The target was the ribosomal processing cysteine protease Prp, from an unclassified Candidatus Riflebacteria.

Here is its sequence: MIQVDFTDDGNAVCLRVTGHSCLADKGSDIVCSAVSALIQTFAGGVESELQAALSGHLDSGDCNIRVQVDESHKQALRAIFKVFKFGFRKIASSYPEQVKLN

And here is the starting minibinder: GSSSSFFLLFVFFFEDGRLRAFAFLGDDTGEVIEATQDDGKYTISSAEEVPMDEFFDELEEAVDEAEEDPDAGFAPAFFSEEN

Co-folded model of the target and the binder:
Amino acid sequence: MIQVDFTDDGNAVCLRVTGHSCLADKGSDIVCSAVSALIQTFAGGVESELQAALSGHLDSGDCNIRVQVDESHKQALRAIFKVFKFGFRKIASSYPEQVKLN
Amino acid sequence: GSSSSFFLLFVFFFEDGRLRAFAFLGDDTGEVIEATQDDGKYTISSAEEVPMDEFFDELEEAVDEAEEDPDAGFAPAFFSEEN
Repeated sequence: MIQVDFTDDGNAVCLRVTGHSCLADKGSDIVCSAVSALIQTFAGGVESELQAALSGHLDSGDCNIRVQVDESHKQALRAIFKVFKFGFRKIASSYPEQVKLN
Repeated sequence: GSSSSFFLLFVFFFEDGRLRAFAFLGDDTGEVIEATQDDGKYTISSAEEVPMDEFFDELEEAVDEAEEDPDAGFAPAFFSEEN
């Protein structure tokens, strides 16, 4: 089961994604592909658009990234983070036995 | 002038056949696109460049609307353009 955690400590936002989908045994794993696409788009988007400082790691089965931005970009980061939380919620709603949003 | 840019595109699909798309155009503006689907064909009803603060406000409203629609779809895309 993939688990997705969002946190916001007022200074940074964090995305943590752990686990793996059980669909791998049936050929291509569309759930892992969708989750990976969201992670990569989030990280690339905030880094390029907001000049965000990213730290943490991306490992198979354990993604943990921390995102910080200038004060002038905090509104934009909040909006983008809200969009991606919705994206993960849709995946979890479509595949509730494979993905859990905490 | 910049020698590089990128596009971050968010697309929301609603049960009533509406589509709302949000594209970053540059430092100060974003584009908000409205379309409707009928018989599998999308027709753009509006496309408007808006200031970035309005762009993010409208983006947050689209998320709130999509959260209330259990059949809503969402597609993010990221593109990089360099010249």

Every structure and binding outcome that follows came from a computational model, and none was measured.

## Variant 1

We began with three binder changes: phenylalanine 7 to histidine, phenylalanine 24 to lysine and aspartate 53 to serine. The predicted binding verdict was favorable, making this variant the incumbent, the design to beat.

On the first strand, His7 grazed the target's Glu49, where phenylalanine had found no steady partner. On the helix, Ser53 turned a faint touch on target Gln75 into a backbone hydrogen bond. Those gains may have outweighed a loss on the second strand, where Lys24 gave up the ring's packing against target Glu49 and Ile80.

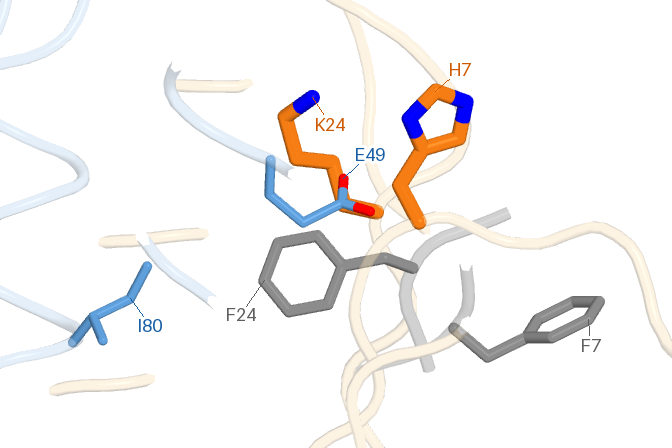
Phenylalanine 24 to lysine and phenylalanine 7 to histidine, with old side chains gray, new ones orange, and target Glu49 and Ile80 blue. Only one of the repeated predictions is pictured each time, with dashes for its possible hydrogen bonds; some don't hold up in repeat predictions, and the text doesn't count them.

## Variant 2

Engineered into the incumbent, aspartate 57 to lysine and alanine 72 to methionine loosened predicted binding, and were dropped.

The binder's loop kept its backbone hydrogen bond to target Lys90 with Met72 in place. The likelier cost lay on the helix, where Asp57 had hydrogen-bonded to target Gln75 and lysine only brushed it.

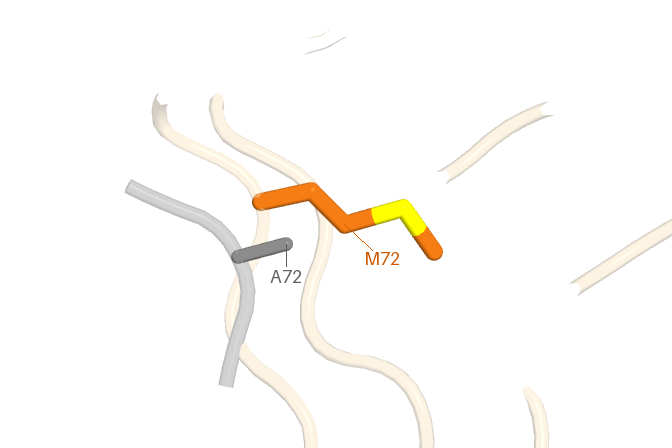
Alanine 72 to methionine, with no target residue near enough to draw.

## Variant 3

Serine 2 to asparagine and lysine 24 back to phenylalanine, versus the incumbent: stronger, by prediction. Both were kept.

Loop position 2 had no steady contact either way, but Phe24 again lay against the target's Glu49 and Ile80, and a nonpolar ring plausibly suited that isoleucine better than a charged lysine did. Elsewhere, binder Leu8 gained a backbone hydrogen bond to target Glu49, and binder Phe78 settled against target Gly44.

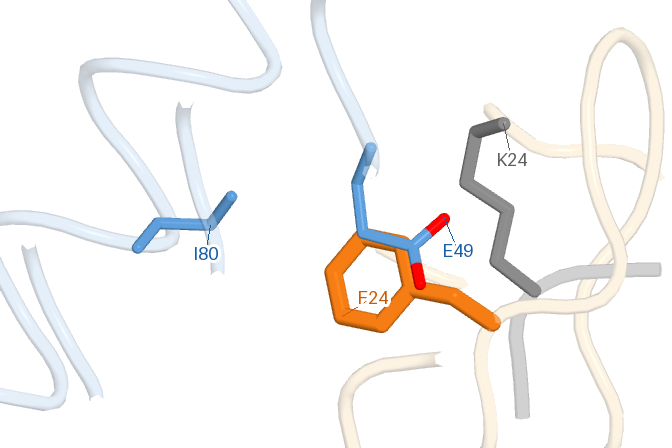
Lysine 24 to phenylalanine, beside target Glu49 and Ile80.

## Variant 4

With phenylalanine 24 to tyrosine and alanine 72 to glutamine, binding was expected to fall far below the incumbent's.

Gln72 preserved the backbone bond to target Lys90. Tyr24 held target Glu49 but lost Ile80, perhaps because its hydroxyl fitted poorly there. The binder also lost Leu8's backbone bond to target Glu49, and the packing of its Phe10 and Pro76 on target Phe84 and Leu38, respectively. Neither change was retained.

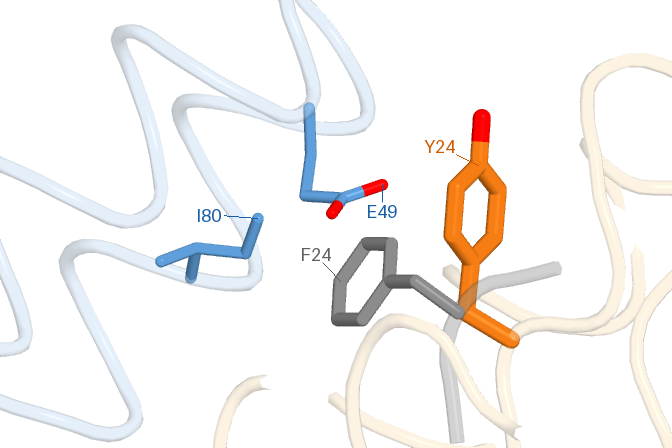
Phenylalanine 24 to tyrosine, with target Glu49 and Ile80.

## Variant 5

With the incumbent as the baseline, phenylalanine 6 to methionine and methionine 52 to tyrosine raised predicted affinity, and both went forward.

In the binder's opening loop, Phe6 had only skimmed target Ser48 and Glu49, whereas Met6 made a backbone hydrogen bond to that serine. On the helix, previously unengaged position 52 now lightly touched target Glu49 and Gln75. Either change could have helped.

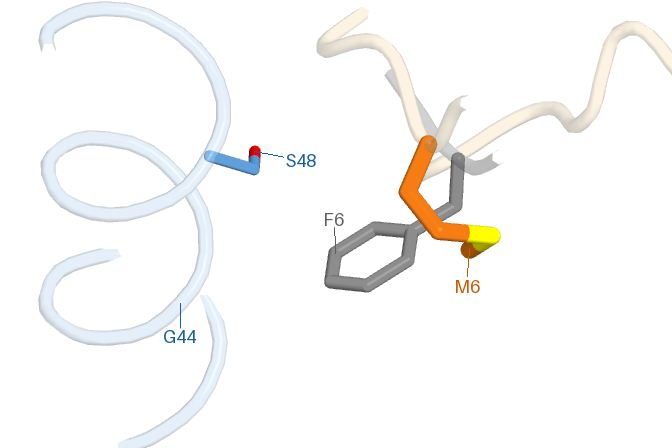
Phenylalanine 6 to methionine, near target Gly44 and Ser48.

## Variant 6

Next came methionine 6 to lysine with glutamate 15 to serine. Modelled binding was stronger than the incumbent's, and this variant took its place.

The contacts did not explain why. Lys6 traded the backbone bond for glancing contact with target Ser48 and Glu49, and loop position 15 had no steady partner before or after. Both changes made an acidic binder less negative, which may have mattered.

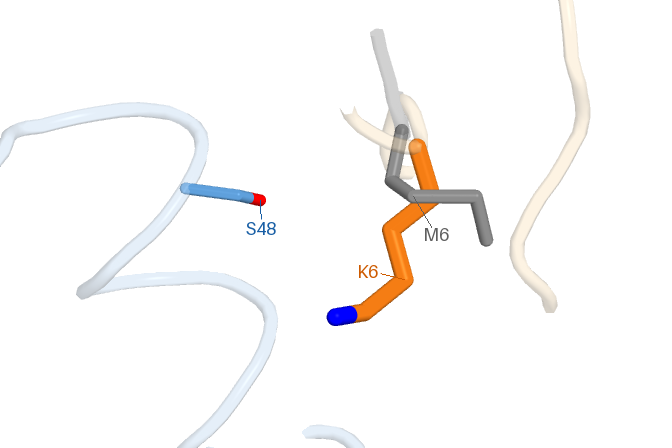
Methionine 6 to lysine, beside target Ser48.

## Variant 7

For serine 5 to lysine and glutamate 58 to leucine, the computed binding verdict was neutral, so the incumbent stayed.

Neither position 5 in the loop nor position 58 on the helix engaged the target steadily, with either side chain. These changes also made the binder less negative, so net charge alone was a poor guide.

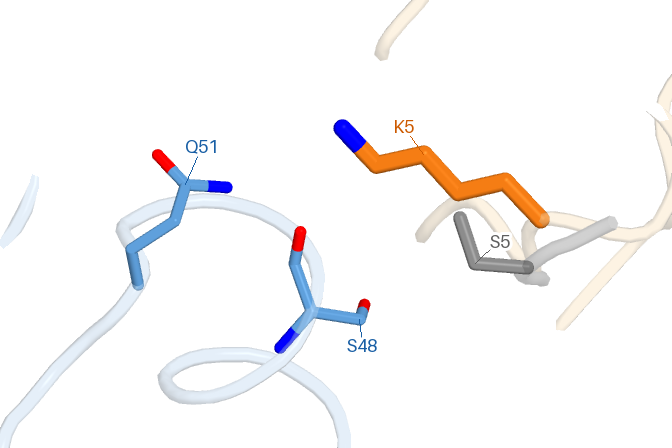
Serine 5 to lysine, with target Ser48 and Gln51.

## Variant 8

Built into the incumbent together, serine 5 to lysine, glutamine 37 to glutamate and glutamate 58 to leucine left predicted binding about level, and were not adopted.

The added change, on the binder's third strand, made no lasting target contact, just like the other two. That probably explained the tolerance.

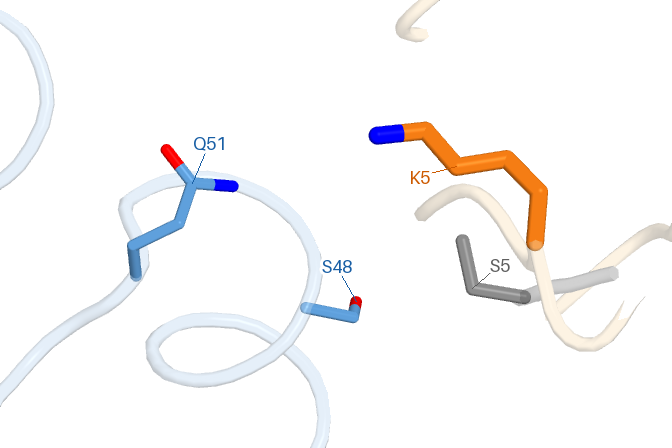
Serine 5 to lysine in this variant, near target Ser48 and Gln51.

## Variant 9

Valine 63 to tryptophan, aspartate 64 to glutamine and alanine 72 to glutamate, against the incumbent: far weaker in the prediction, and discarded.

The binder could not be placed reliably, so its new contacts were unknown. Its helix had nestled Val63 among target Lys82, Val83 and Phe86, and paired Asp64 with that lysine, while its loop had bonded through the backbone at Ala72 to target Lys90. Crowding by tryptophan and loss of the salt bridge were plausible causes, though neither was isolated.

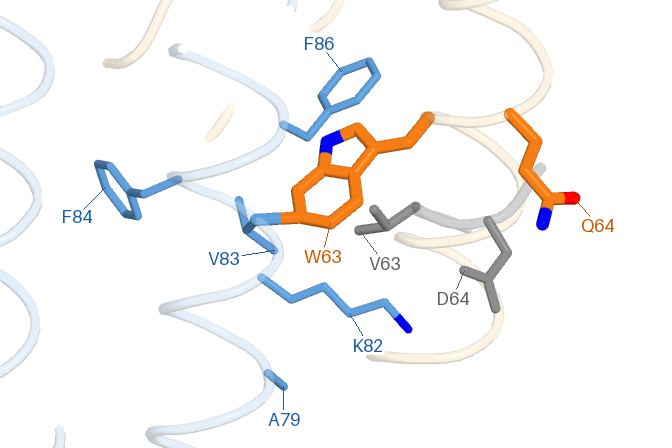
Valine 63 to tryptophan and aspartate 64 to glutamine, with target Ala79, Lys82, Val83, Phe84 and Phe86.

## Variant 10

Once lysine 6 to serine and phenylalanine 24 to leucine were introduced, binding was expected to decrease, and the incumbent stood.

Ser6 brushed target Ser48 and Glu49 as lysine had. Leu24 kept target Glu49 but lost Ile80, suggesting that a nonpolar side chain here also needed the ring's reach. Binder Phe56 picked up that isoleucine, but binder His7 lost its hydrogen bond to target Glu49, and binder Glu67 its packing against target Arg89.

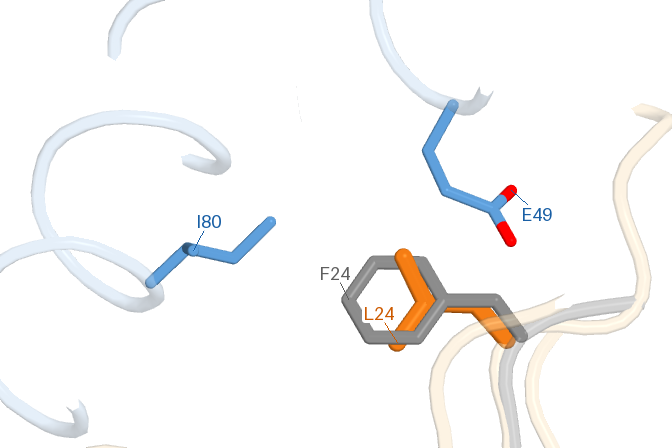
Phenylalanine 24 to leucine, beside target Glu49 and Ile80.

## Variant 11

Relative to the incumbent, leucine 8 to isoleucine and aspartate 57 to asparagine sharply lowered predicted affinity. Both were set aside.

On the first strand, Ile8 kept leucine's contacts with target Gly45 and Glu49, backbone bond included. Asn57 lost the hydrogen bond to target Gln75, as lysine had, perhaps because a carboxylate was the better acceptor. Binder Glu67 also stopped resting against target Arg89. These modest differences did not fully explain so large a drop.

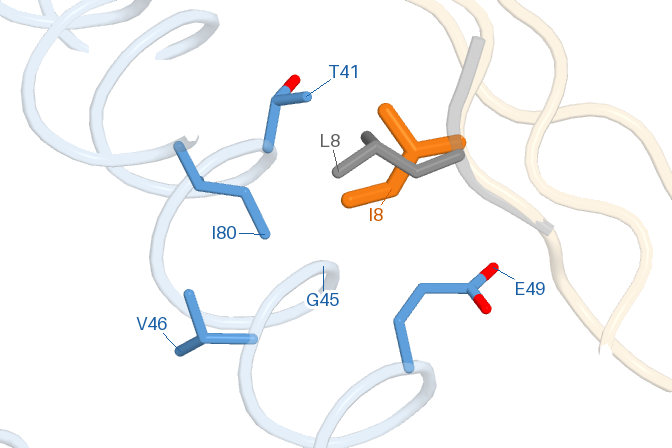
Leucine 8 to isoleucine, among target Thr41, Gly45, Val46, Glu49 and Ile80.

## Variant 12

This variant combined histidine 7 to phenylalanine, valine 63 to leucine and aspartate 64 to glutamate. Its computed binding was much weaker than the incumbent's, and it went no further.

Leu63 kept valine's partners. Phe7, however, could not replace histidine's hydrogen bond to target Glu49, and Glu64 lost the salt bridge to target Lys82, hinting that length mattered as well as charge. Binder Leu8 also lost packing on target Glu49, while binder Ser53 and Phe56 lost their hold on target Gln75.

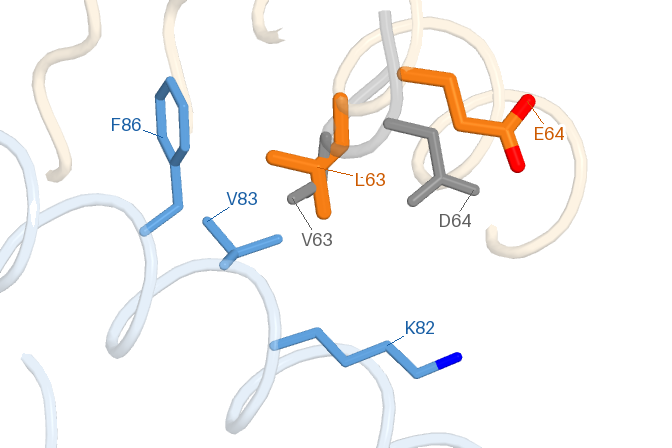
Valine 63 to leucine and aspartate 64 to glutamate, with target Lys82, Val83 and Phe86.

## Variant 13

On serine 53 to aspartate and glutamate 60 to arginine, the predicted verdict was strongly unfavorable, leaving the incumbent in place.

Asp53 forfeited the backbone bond to target Gln75. Arg60 still leaned on target Lys82 but lost glutamate's salt bridge to it and the contact with target Ala79. Setting like charges together probably hurt. Packing also thinned at the binder's Phe12, Phe56 and Glu67.

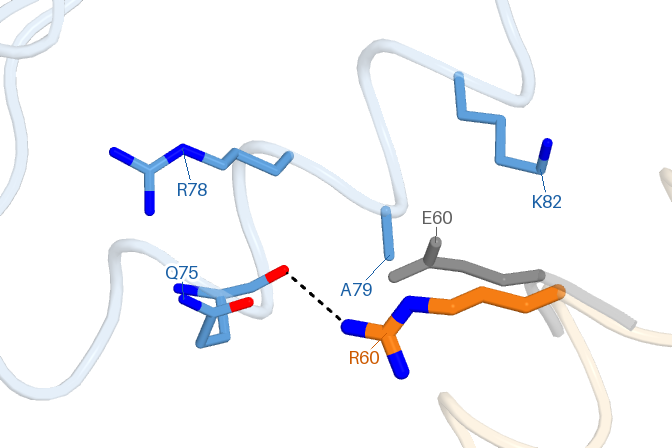
Glutamate 60 to arginine, near target Gln75, Arg78, Ala79 and Lys82.

## Variant 14

Introduced into the incumbent, alanine 66 to glutamate and phenylalanine 74 to methionine greatly loosened modelled binding, and were rejected.

No trustworthy arrangement emerged, so only the old contacts offered clues. The binder's helical Ala66 had sat against target Phe86, and its fifth-strand Phe74 had covered target Val83, Phe86 and Gly87. Adding a charge and removing a ring could each have disrupted this nonpolar patch.

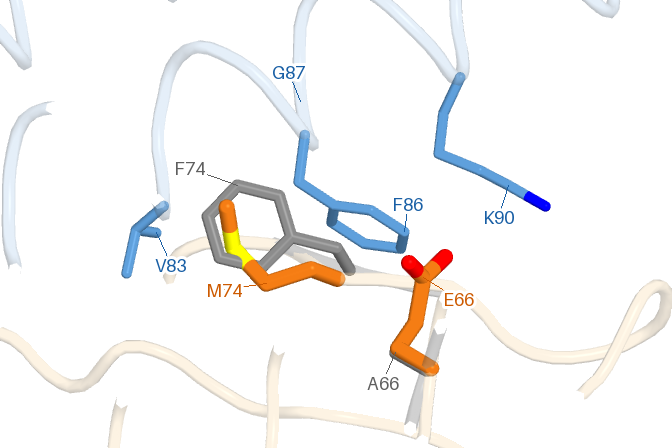
Phenylalanine 74 to methionine and alanine 66 to glutamate, overlaid on the earlier design's pose, with target Val83, Phe86, Gly87 and Lys90.

## Variant 15

Leucine 8 to phenylalanine and phenylalanine 78 to valine, versus the incumbent: weaker, as predicted by the model, and not kept.

Phe8 retained leucine's contacts and added target Thr41, Val46, Ile80 and Phe84. But on the fifth strand, Val78 gave up the ring's hold on target Thr41, Gly44 and Gly45. Binder Pro76 and Glu67 also lost packing on target Leu38 and Arg89, respectively. The losses may have outweighed the gains, or Phe8 may itself have been too bulky.

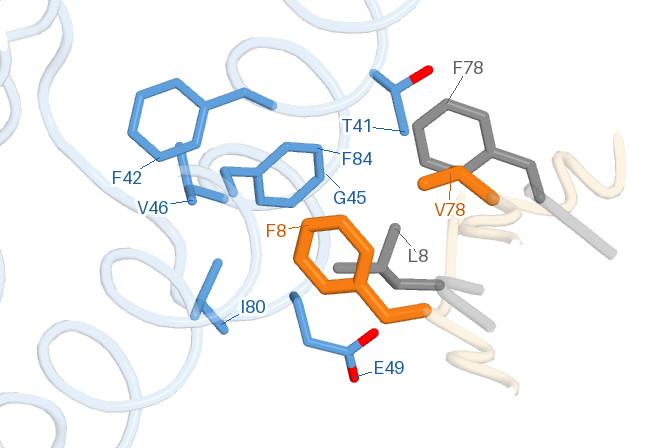
Leucine 8 to phenylalanine and phenylalanine 78 to valine, with target Thr41, Phe42, Gly45, Val46, Glu49, Ile80 and Phe84.

## Variant 16

With glutamate 60 to tryptophan and glutamate 67 to aspartate, binding was expected to decline, so the incumbent remained.

Trp60 spread across target Arg78, Ala79 and Lys82 but could not form glutamate's salt bridge. The shorter Asp67 kept target Phe86 and the salt bridge to target Arg89, yet no longer lay along that arginine. Binder Ser53 also lost its bond to target Gln75. The larger surface apparently did not compensate.

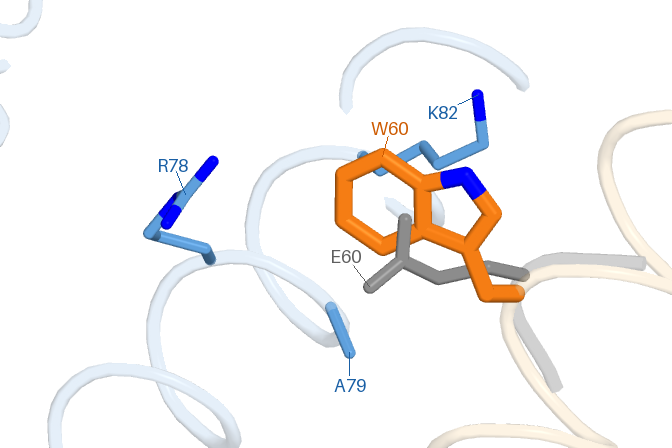
Glutamate 60 to tryptophan, against target Arg78, Ala79 and Lys82.

## What the predictions favored

The best design overall was variant 6, predicted to bind far better than the start. It carried Asn2, Lys6, His7, Ser15, Tyr52 and Ser53, with Phe24 restored.

Here is its sequence: GNSSSKHLLFVFFFSDGRLRAFAFLGDDTGEVIEATQDDGKYTISSAEEVPYSEFFDELEEAVDEAEEDPDAGFAPAFFSEEN

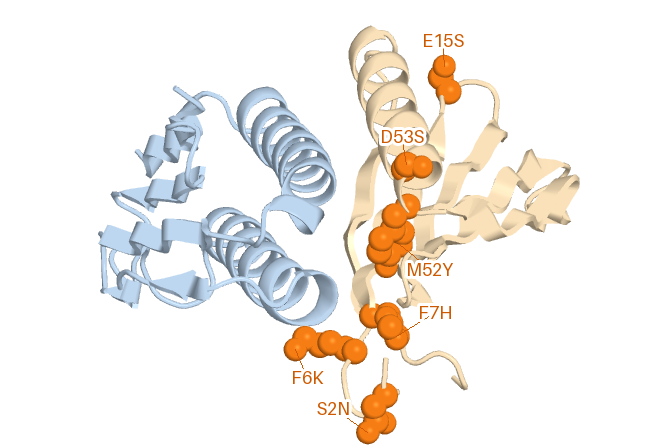
The final complex, with the target pale blue, the binder pale orange, and side chains that differ from the start as orange spheres.

So what did this target want? Changes always came in groups, which made each preference an inference, but the predictions favored a closely fitted nonpolar core. In the confidently modelled final interface, the binder's Phe10, Phe12, Phe24 and Phe74 covered the target helix bearing Ile80, Val83, Phe84 and Phe86, helped by the binder's smaller Leu59, Val63 and Ala66. Binder Phe56 covered target Ala76 and Ala79, while binder Leu8, Pro76 and Phe78 lined the target stretch from Leu38 to Glu49.

Around that core, the predictions favored acids of matching length: binder Glu60 and Asp64 for target Lys82, and binder Glu67 for target Arg89. They also favored hydrogen bonds from binder His7 to target Glu49, and from binder Ser53 and Asp57 to target Gln75.

The changes to avoid, on this evidence, were removing or resizing those acids, replacing the binder's rings at 24, 74 or 78, enlarging its Val63 and putting a charge on its Ala66. Even conservative swaps at the interface accompanied large predicted losses.